Biochemist: What is the target, and what do we start from?

Structural biologist: It is a cupin domain-containing protein from Alphaproteobacteria, possibly just one domain of it. The site combines strands and loops, with acidic, aromatic and aliphatic side chains. The binder is an antibody Fv, numbered sequentially along each chain. All the structures and binding outcomes here come from computation, and none is measured.

Biochemist: The target sequence is: MNSSHPAGFAEAPAAAFRENGPATSPSAGTIVEGKRFRVRTLRLEPGEATMLETHLHRTEHWVVVEGTAKVTLGSQSRLVGEGEAALIPLGQRHRLENPGRMAVSLIAIETGPYLCDDDAFRHD

The starting Fv is: VH: EVQLQQSGPELVKPGASVKMSCKASGYDITDSSMHWVKQKPGQGLEWIGYIAAKLDLLKYNEKFKGKATLTSDKSSSTAYMELSSLTSEDSAVYYCARGNSLDYWGQGTLVTVSA VL: DIVMTQSPATLSVTPGDRVSLSCRASQSVSKYLHWYRQKSHESPRLLIKYTSKLQSGIPSRFSGSGSGSDFTLSINSVEPEDVGVYYCQNSRSSPYTFGSGTKLEIK

The predicted pose of the binder on its target:
Amino acid sequence: MNSSHPAGFAEAPAAAFRENGPATSPSAGTIVEGKRFRVRTLRLEPGEATMLETHLHRTEHWVVVEGTAKVTLGSQSRLVGEGEAALIPLGQRHRLENPGRMAVSLIAIETGPYLCDDDAFRHD
Amino acid sequence: EVQLQQSGPELVKPGASVKMSCKASGYDITDSSMHWVKQKPGQGLEWIGYIAAKLDLLKYNEKFKGKATLTSDKSSSTAYMELSSLTSEDSAVYYCARGNSLDYWGQGTLVTVSA
Amino acid sequence: DIVMTQSPATLSVTPGDRVSLSCRASQSVSKYLHWYRQKSHESPRLLIKYTSKLQSGIPSRFSGSGSGSDFTLSINSVEPEDVGVYYCQNSRSSPYTFGSGTKLEIK
């Protein structure tokens, strides 16, 4: 971690991010977690996407830090660029995708009484 | 705490149907999916499907489409599975289990199909 | 269908041994991999969810690792109560198939 690094990040092995299999999935890391909130990082390589999901017990705010994400809410999709955000309401069908050629990084702020990965209902 | 109480054992004739129940307590049954799993005597586990009643979402293992029917009743906090056109291959223990990670399991319902 | 292959089929150990159980998926299941133990005449019990998350009430001697298609359940000091059959399961895509199991025995 030496040359011109903005904001204190460790050098990550590029191979660690590119060893996802043919069915690519976003990577996630937990920054902080409390009783009713969890803050995570999400990273999507080009072409990666989450499943189309609904959560019943948490709301999410996604703030895009790098790249441009495609966010689906219900039947509508929009692009969300750097510094922009999307609110994922309770009970709302949603999907996060990287349609571009650069990695997308975002911060996910989750709030609610049940912050377990089992709070996910997959539609696809 | 969370408990899944299943209906008692069933002895049935070939060609009949059976409907078993899984009563949930300690949580709201509409807040999670309910899965069903088959285990033949001395054998492994086979996933049948799930119901997520709040979203009207049903998923079946293709092997069990037409064999198993999953329903639920929110007012009684009970999930149901009906097996139709029973054969000896349907003799097994059937479990209900909660959520995508199957974090709580019922005690199982033994179904015996006797000619 | 995603085929889940577990090895070894049977593992005979002495209490206190460190053991590792393997589960391989025929295609990537990402992190959607869970481990269960079934003791004789009992329902299965969740041990590890989403590859590495220890279920509440499960002793810390159990741990999970891996990603994609290659997963390991580890027990760092086997106790007599750990006898049973261990199953892995895919929950990435339907059908949510189980492995054939690894039977853990005490010598």

What does the substitution VH K54Y do?

Structural biologist: VH Lys54, in CDR-H2, rests against target Leu56. Replacing it with tyrosine is predicted to be damaging. The complex cannot be placed with confidence, so the new contacts are unknown. A rigid ring may fit less easily here than a flexible lysine.

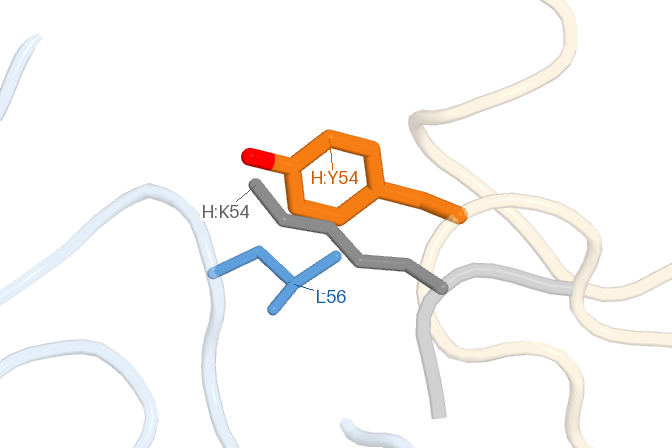
Close-up of VH K54Y with target Leu56, showing the old side chain in gray, the new one in orange and the target in blue. The close-ups each come from a single predicted structure, whose polar contacts are dashed; a bond that most other predictions lack is treated as absent in the text.

Biochemist: And VH L57Q, in the same loop?

Structural biologist: VH Leu57 only grazes target Arg122 and His123. Glutamine is predicted to be damaging, again without a reliable model of the complex. Such faint contacts don't explain the result, though a nonpolar side chain may help support the loop.

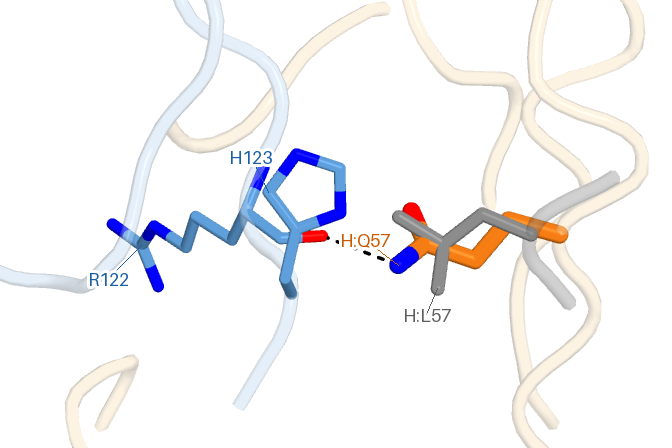
VH L57Q with target Arg122 and His123.

Biochemist: What about VH K59N?

Structural biologist: VH Lys59, also in CDR-H2, makes glancing contact with target Asp124. This substitution is predicted to be damaging too, and the binding geometry is uncertain. Asparagine is shorter and uncharged, but I can't tell whether either matters. We keep the starting design.

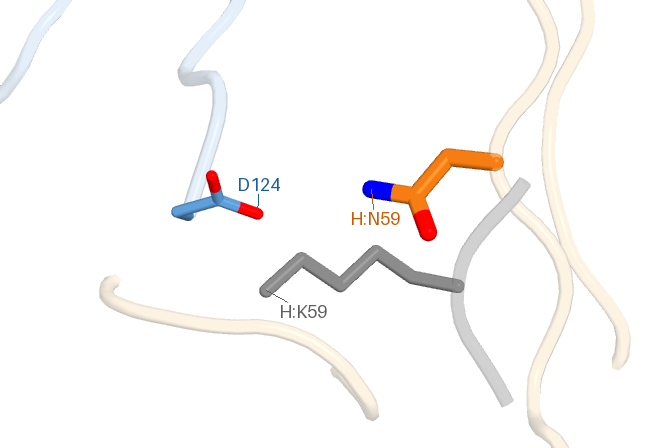
VH K59N with target Asp124.

Biochemist: How does VH G99R fare?

Structural biologist: VH Gly99, in CDR-H3, scarcely reaches target Asp118. Arginine is predicted to be advantageous, making this the best design so far. It hydrogen-bonds to target Tyr114 and lies against both Tyr114 and Asp118. A long, positive side chain plausibly fills empty space beside an acidic loop.

The Fv also shifts. VL Lys31 replaces VL Lys53 as the salt-bridge partner of target Asp117. VH Asn100 gains a hydrogen bond to target Asp118 and VL Tyr50 one to the Asp117 backbone, while VH Tyr50 loses its bond to the target Arg122 backbone.

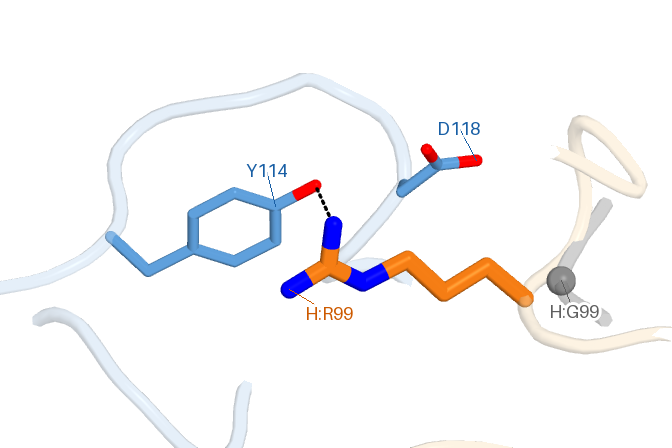
VH G99R with target Tyr114 and Asp118.

Biochemist: With that arginine in place, what does VL S28N do?

Structural biologist: VL Ser28, in CDR-L1, brushes target Pro22. The substitution is predicted to be tolerated, with no clear gain, and is not carried forward. Asparagine hydrogen-bonds to the backbone of target Asn20 and sits against Gly21. A bond at the edge of the interface may be worth little more than the bonds to water it replaces.

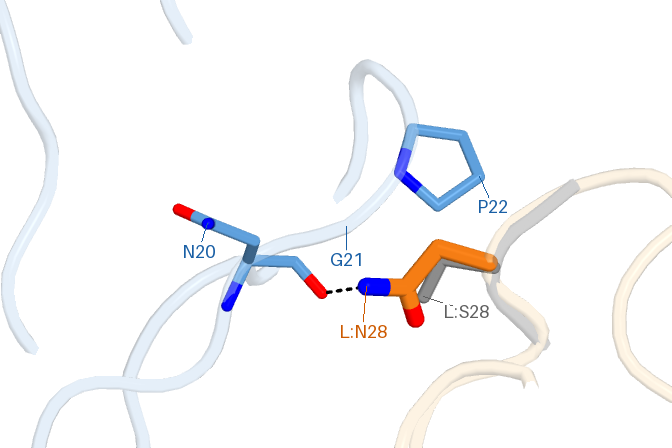
VL S28N with target Asn20, Gly21 and Pro22, the old binder laid onto the new pose.

Biochemist: What happens with VH R99G/VL S30G?

Structural biologist: VH Arg99 engages target Tyr114 and Asp118, while VL Ser30 in CDR-L1 just skims target Ser25. The pair is predicted to be damaging. VH Gly99 keeps only a faint contact with Asp118, and VL Gly30 has no lasting contact. The salt bridge from VL Lys53 to target Asp117 returns but apparently cannot compensate. I suspect the missing arginine, although this design cannot separate the two substitutions.

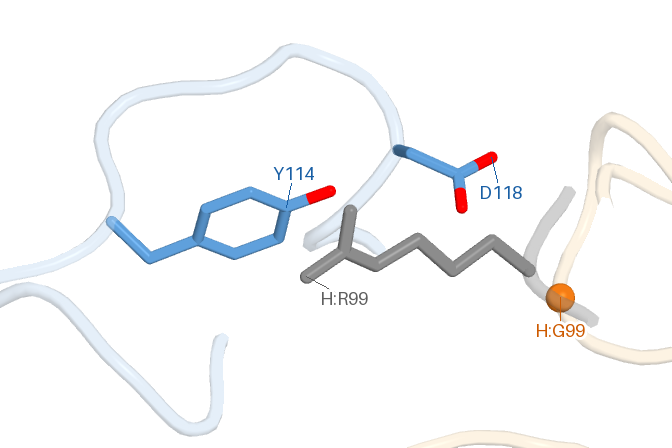
VH R99G with target Tyr114 and Asp118.

Biochemist: And VH R99H/VL Y32W?

Structural biologist: VH Arg99 has those same partners, and VL Tyr32 in CDR-L1 leans on target Arg122. Together the substitutions are predicted to be tolerated, leaving the best design so far unchanged. Histidine still hydrogen-bonds to target Tyr114 and contacts Asp118, and tryptophan still covers Arg122. VH Asn100 loses hydrogen bonds to target Asp118 and Ala120. Each replacement seems to preserve its predecessor's main role, though opposing effects could be cancelling.

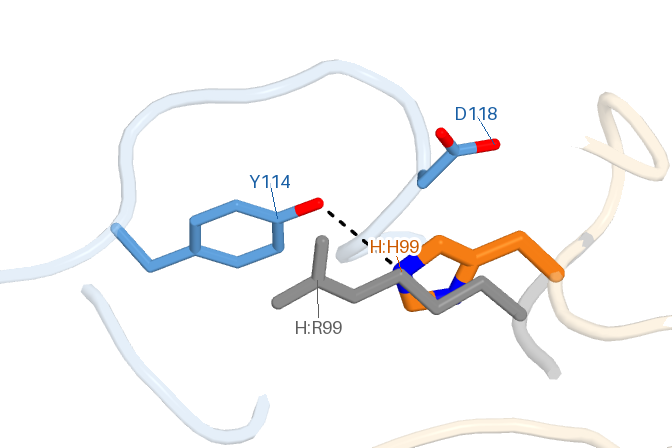
VH R99H with target Tyr114 and Asp118.

Biochemist: What does VH A52V do?

Structural biologist: VH Ala52, in CDR-H2, sits against the ring of target Phe121. Valine is predicted to be strongly advantageous, and this becomes the best design so far. It keeps that contact, and VH Ser33 now meets Phe121 as well. VH Asn100 exchanges one hydrogen bond to target Asp118 for another, while VL Tyr32 loses its packing on target Arg122 and VL Tyr50 its bond to the target Asp117 backbone. The likely reason for the gain is that the extra methyl groups make a snugger hydrophobic fit around Phe121.

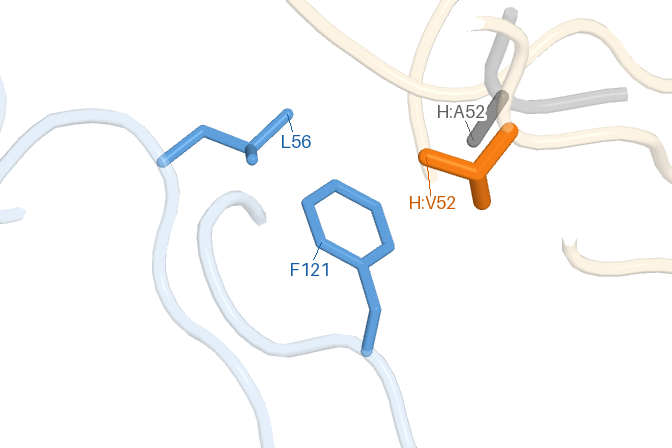
VH A52V with target Leu56 and Phe121.

Biochemist: On that background, what about VH L55P/VL R92Y?

Structural biologist: VH Leu55, in CDR-H2, nestles against target Thr54, Leu56 and Phe121. VL Arg92, in CDR-L3, hydrogen-bonds to the target Asn20 backbone and, through its own backbone, to target Arg122. The combination is predicted to be damaging. Proline makes no persistent contact, and tyrosine lies on target Met51 without either hydrogen bond. The Fv moves and gains some contacts elsewhere, but VH Lys54 leaves target Leu56. Proline may both remove hydrophobic packing and distort the loop, yet either substitution could be responsible.

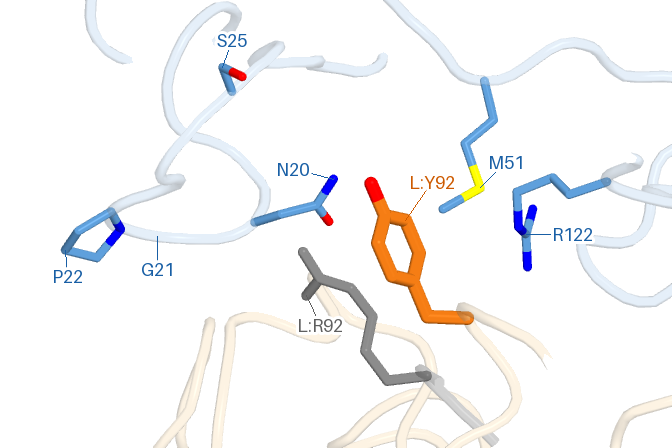
VL R92Y with target Asn20, Gly21, Pro22, Ser25, Met51 and Arg122.

Biochemist: How does VL Q55E/R92K compare?

Structural biologist: VL Gln55, in CDR-L2, has no regular contact with the target, and VL Arg92 bonds to target Asn20 and Arg122 as before. This pair is predicted to be tolerated, without improvement. Glutamate also stays clear of the target. Lysine loses the Asn20 bond but keeps the backbone bond to Arg122, which may be the more useful one.

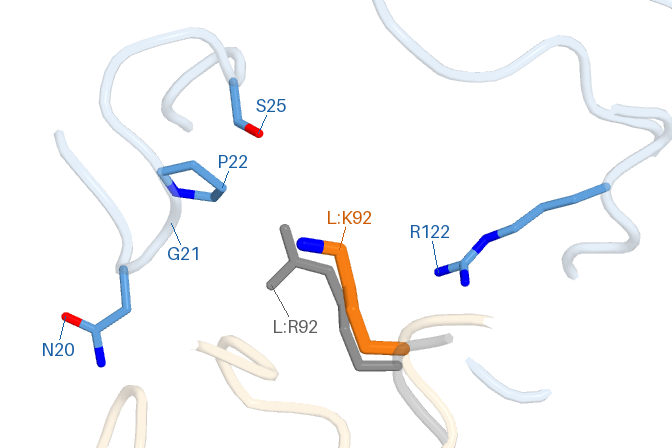
VL R92K with target Asn20, Gly21, Pro22, Ser25 and Arg122.

Biochemist: And VL R92K alone?

Structural biologist: Starting from the same arginine contacts with target Asn20 and Arg122, lysine is again predicted to be tolerated. It retains the backbone bond to Arg122 and here hydrogen-bonds to target Ser25. Either long, basic side chain seems to serve, and arginine stays.

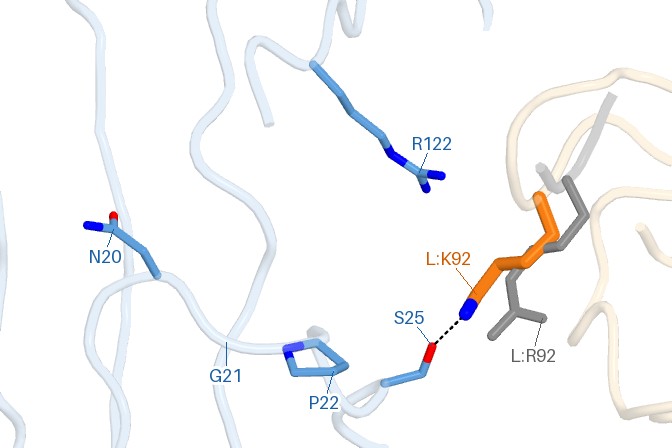
VL R92K with target Asn20, Gly21, Pro22, Ser25 and Arg122.

Biochemist: What does VH R99G do by itself, with VH Val52 present?

Structural biologist: VH Arg99 still hydrogen-bonds to target Tyr114 and presses against it and Asp118. The reversion is predicted to be damaging. Glycine hardly reaches Asp118, and a new contact between VL Ser28 and target Pro22 does not make up the loss. This isolates the arginine's contribution and suggests that the position needs a side chain able to reach Tyr114.

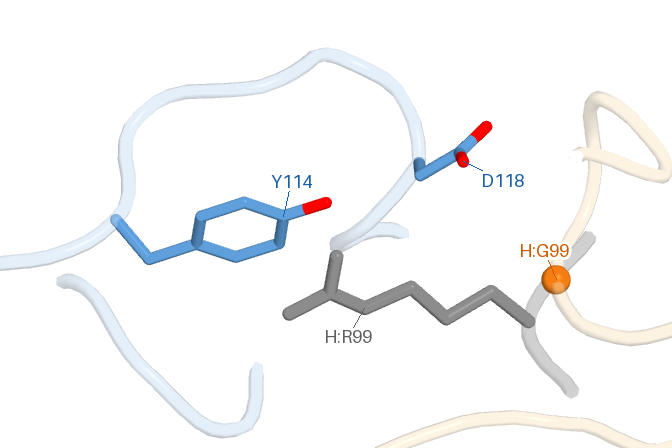
VH R99G with target Tyr114 and Asp118.

Biochemist: What about VH Y50T/VL Y50L?

Structural biologist: VH Tyr50, in CDR-H2, is only marginally in touch with target Arg122. VL Tyr50, in CDR-L2, covers target Asp117 and Asp118 and hydrogen-bonds to the side chain and backbone of Asp118. The double substitution is predicted to be advantageous and gives the best design so far. VH Thr50 now contacts target Phe121, while VL Leu50 lies against both aspartates without the hydrogen bonds.

The Fv settles differently. VH Val52 reaches target Leu56, VH Asp31 moves from target His57 to Pro113, and the VH Ser32 backbone bonds to His57, while VH Ser33 leaves Phe121. Smaller side chains may allow a better overall fit, but neither substitution can take the credit alone.

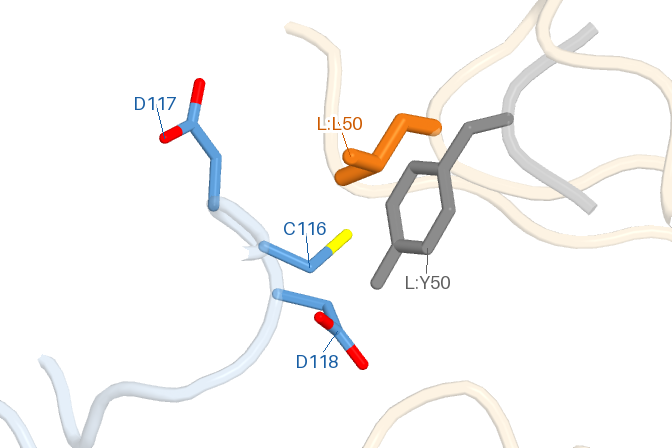
VL Y50L with target Cys116, Asp117 and Asp118.

Biochemist: From there, what does VL Y32F do?

Structural biologist: VL Tyr32 now hydrogen-bonds to target Ser25 and Arg122, and rests on Met51 and Arg122. Phenylalanine is predicted to be tolerated, with no advantage, so tyrosine stays. The new ring keeps the packing and adds target Asp117, which VL Leu50 releases. The ring therefore seems to matter more than the hydroxyl.

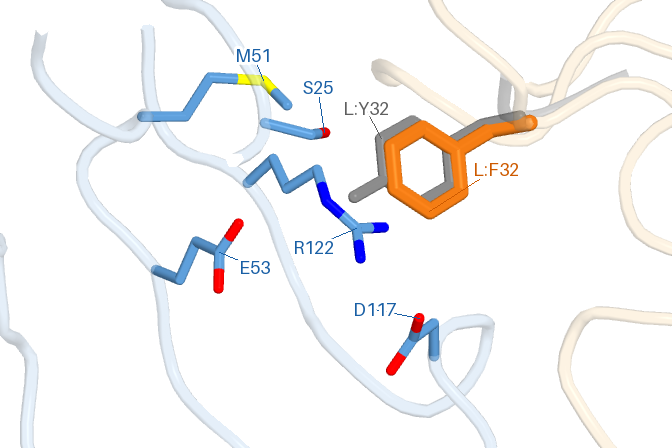
VL Y32F with target Ser25, Met51, Glu53, Asp117 and Arg122.

Biochemist: And VH K59M?

Structural biologist: In this arrangement VH Lys59 lies along target Phe121. Methionine is predicted to be tolerated, with little change, and is not kept. It contacts Phe121 and target Ala12. VH Ile51 and Asp56 reach target Phe9, and VH Asp56 forms a backbone hydrogen bond with target Ala10, while VL Leu50 loses target Asp117. Those contacts near the target's N-terminus bring no evident benefit. Length may count for more than charge here, which would also fit the earlier asparagine result.

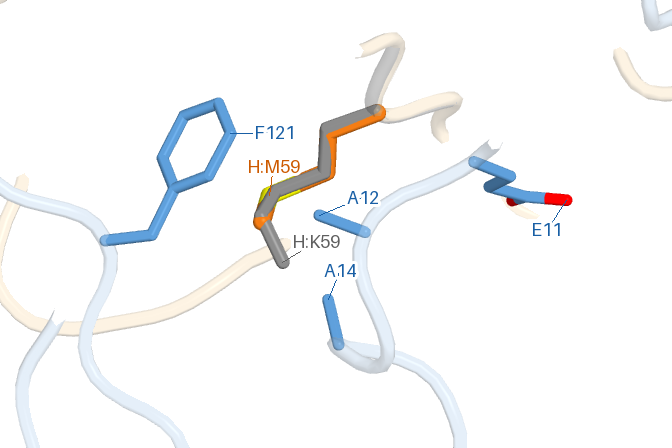
VH K59M with target Glu11, Ala12, Ala14 and Phe121, the old binder laid onto the new pose.

Biochemist: Which design is best overall?

Structural biologist: The one carrying VH Y50T/A52V/G99R and VL Y50L. It is predicted to bind far better than the start, with a confidently modelled interface.

Its sequence is: VH: EVQLQQSGPELVKPGASVKMSCKASGYDITDSSMHWVKQKPGQGLEWIGTIVAKLDLLKYNEKFKGKATLTSDKSSSTAYMELSSLTSEDSAVYYCARRNSLDYWGQGTLVTVSA VL: DIVMTQSPATLSVTPGDRVSLSCRASQSVSKYLHWYRQKSHESPRLLIKLTSKLQSGIPSRFSGSGSGSDFTLSINSVEPEDVGVYYCQNSRSSPYTFGSGTKLEIK

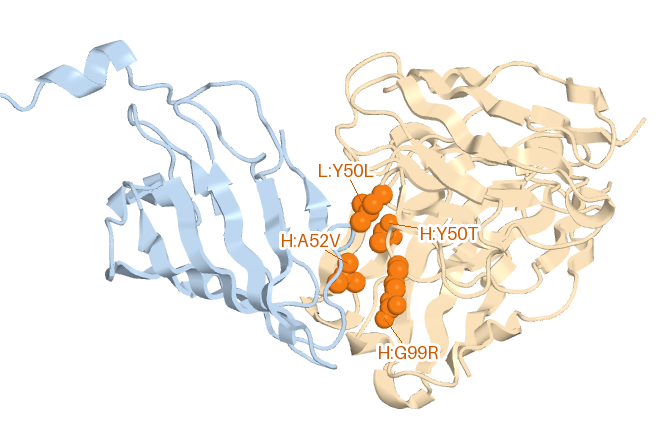
The whole final complex, with the target in pale blue, the binder in pale orange and side chains that differ from the start as orange spheres.

Biochemist: So what does this target want from a binder?

Structural biologist: The predictions favor close, largely nonpolar packing from CDR-H2. VH Thr50, Val52, Leu57 and Lys59 surround target Phe121, with valine at 52 giving the largest predicted gain, and VH Leu55 meets target Leu56, Leu90 and Gly91.

At the acidic loop, they favor a sizeable polar side chain at VH 99, such as arginine, reaching target Tyr114. VH Asn100 and Ser101 hydrogen-bond to target Asp118, and VL Lys31 pairs with target Asp117. An aromatic ring suits VL 32, beside target Met51 and Arg122, and arginine or lysine suits VL 92. Threonine at VH 50 and leucine at VL 50 are favored as a pair.

The predictions argue against glycine at VH 99, the combination VH L55P/VL R92Y and, with less structural certainty, tyrosine at VH 54, glutamine at VH 57 and asparagine at VH 59. Extra contacts with the target's N-terminal stretch are not expected to add much.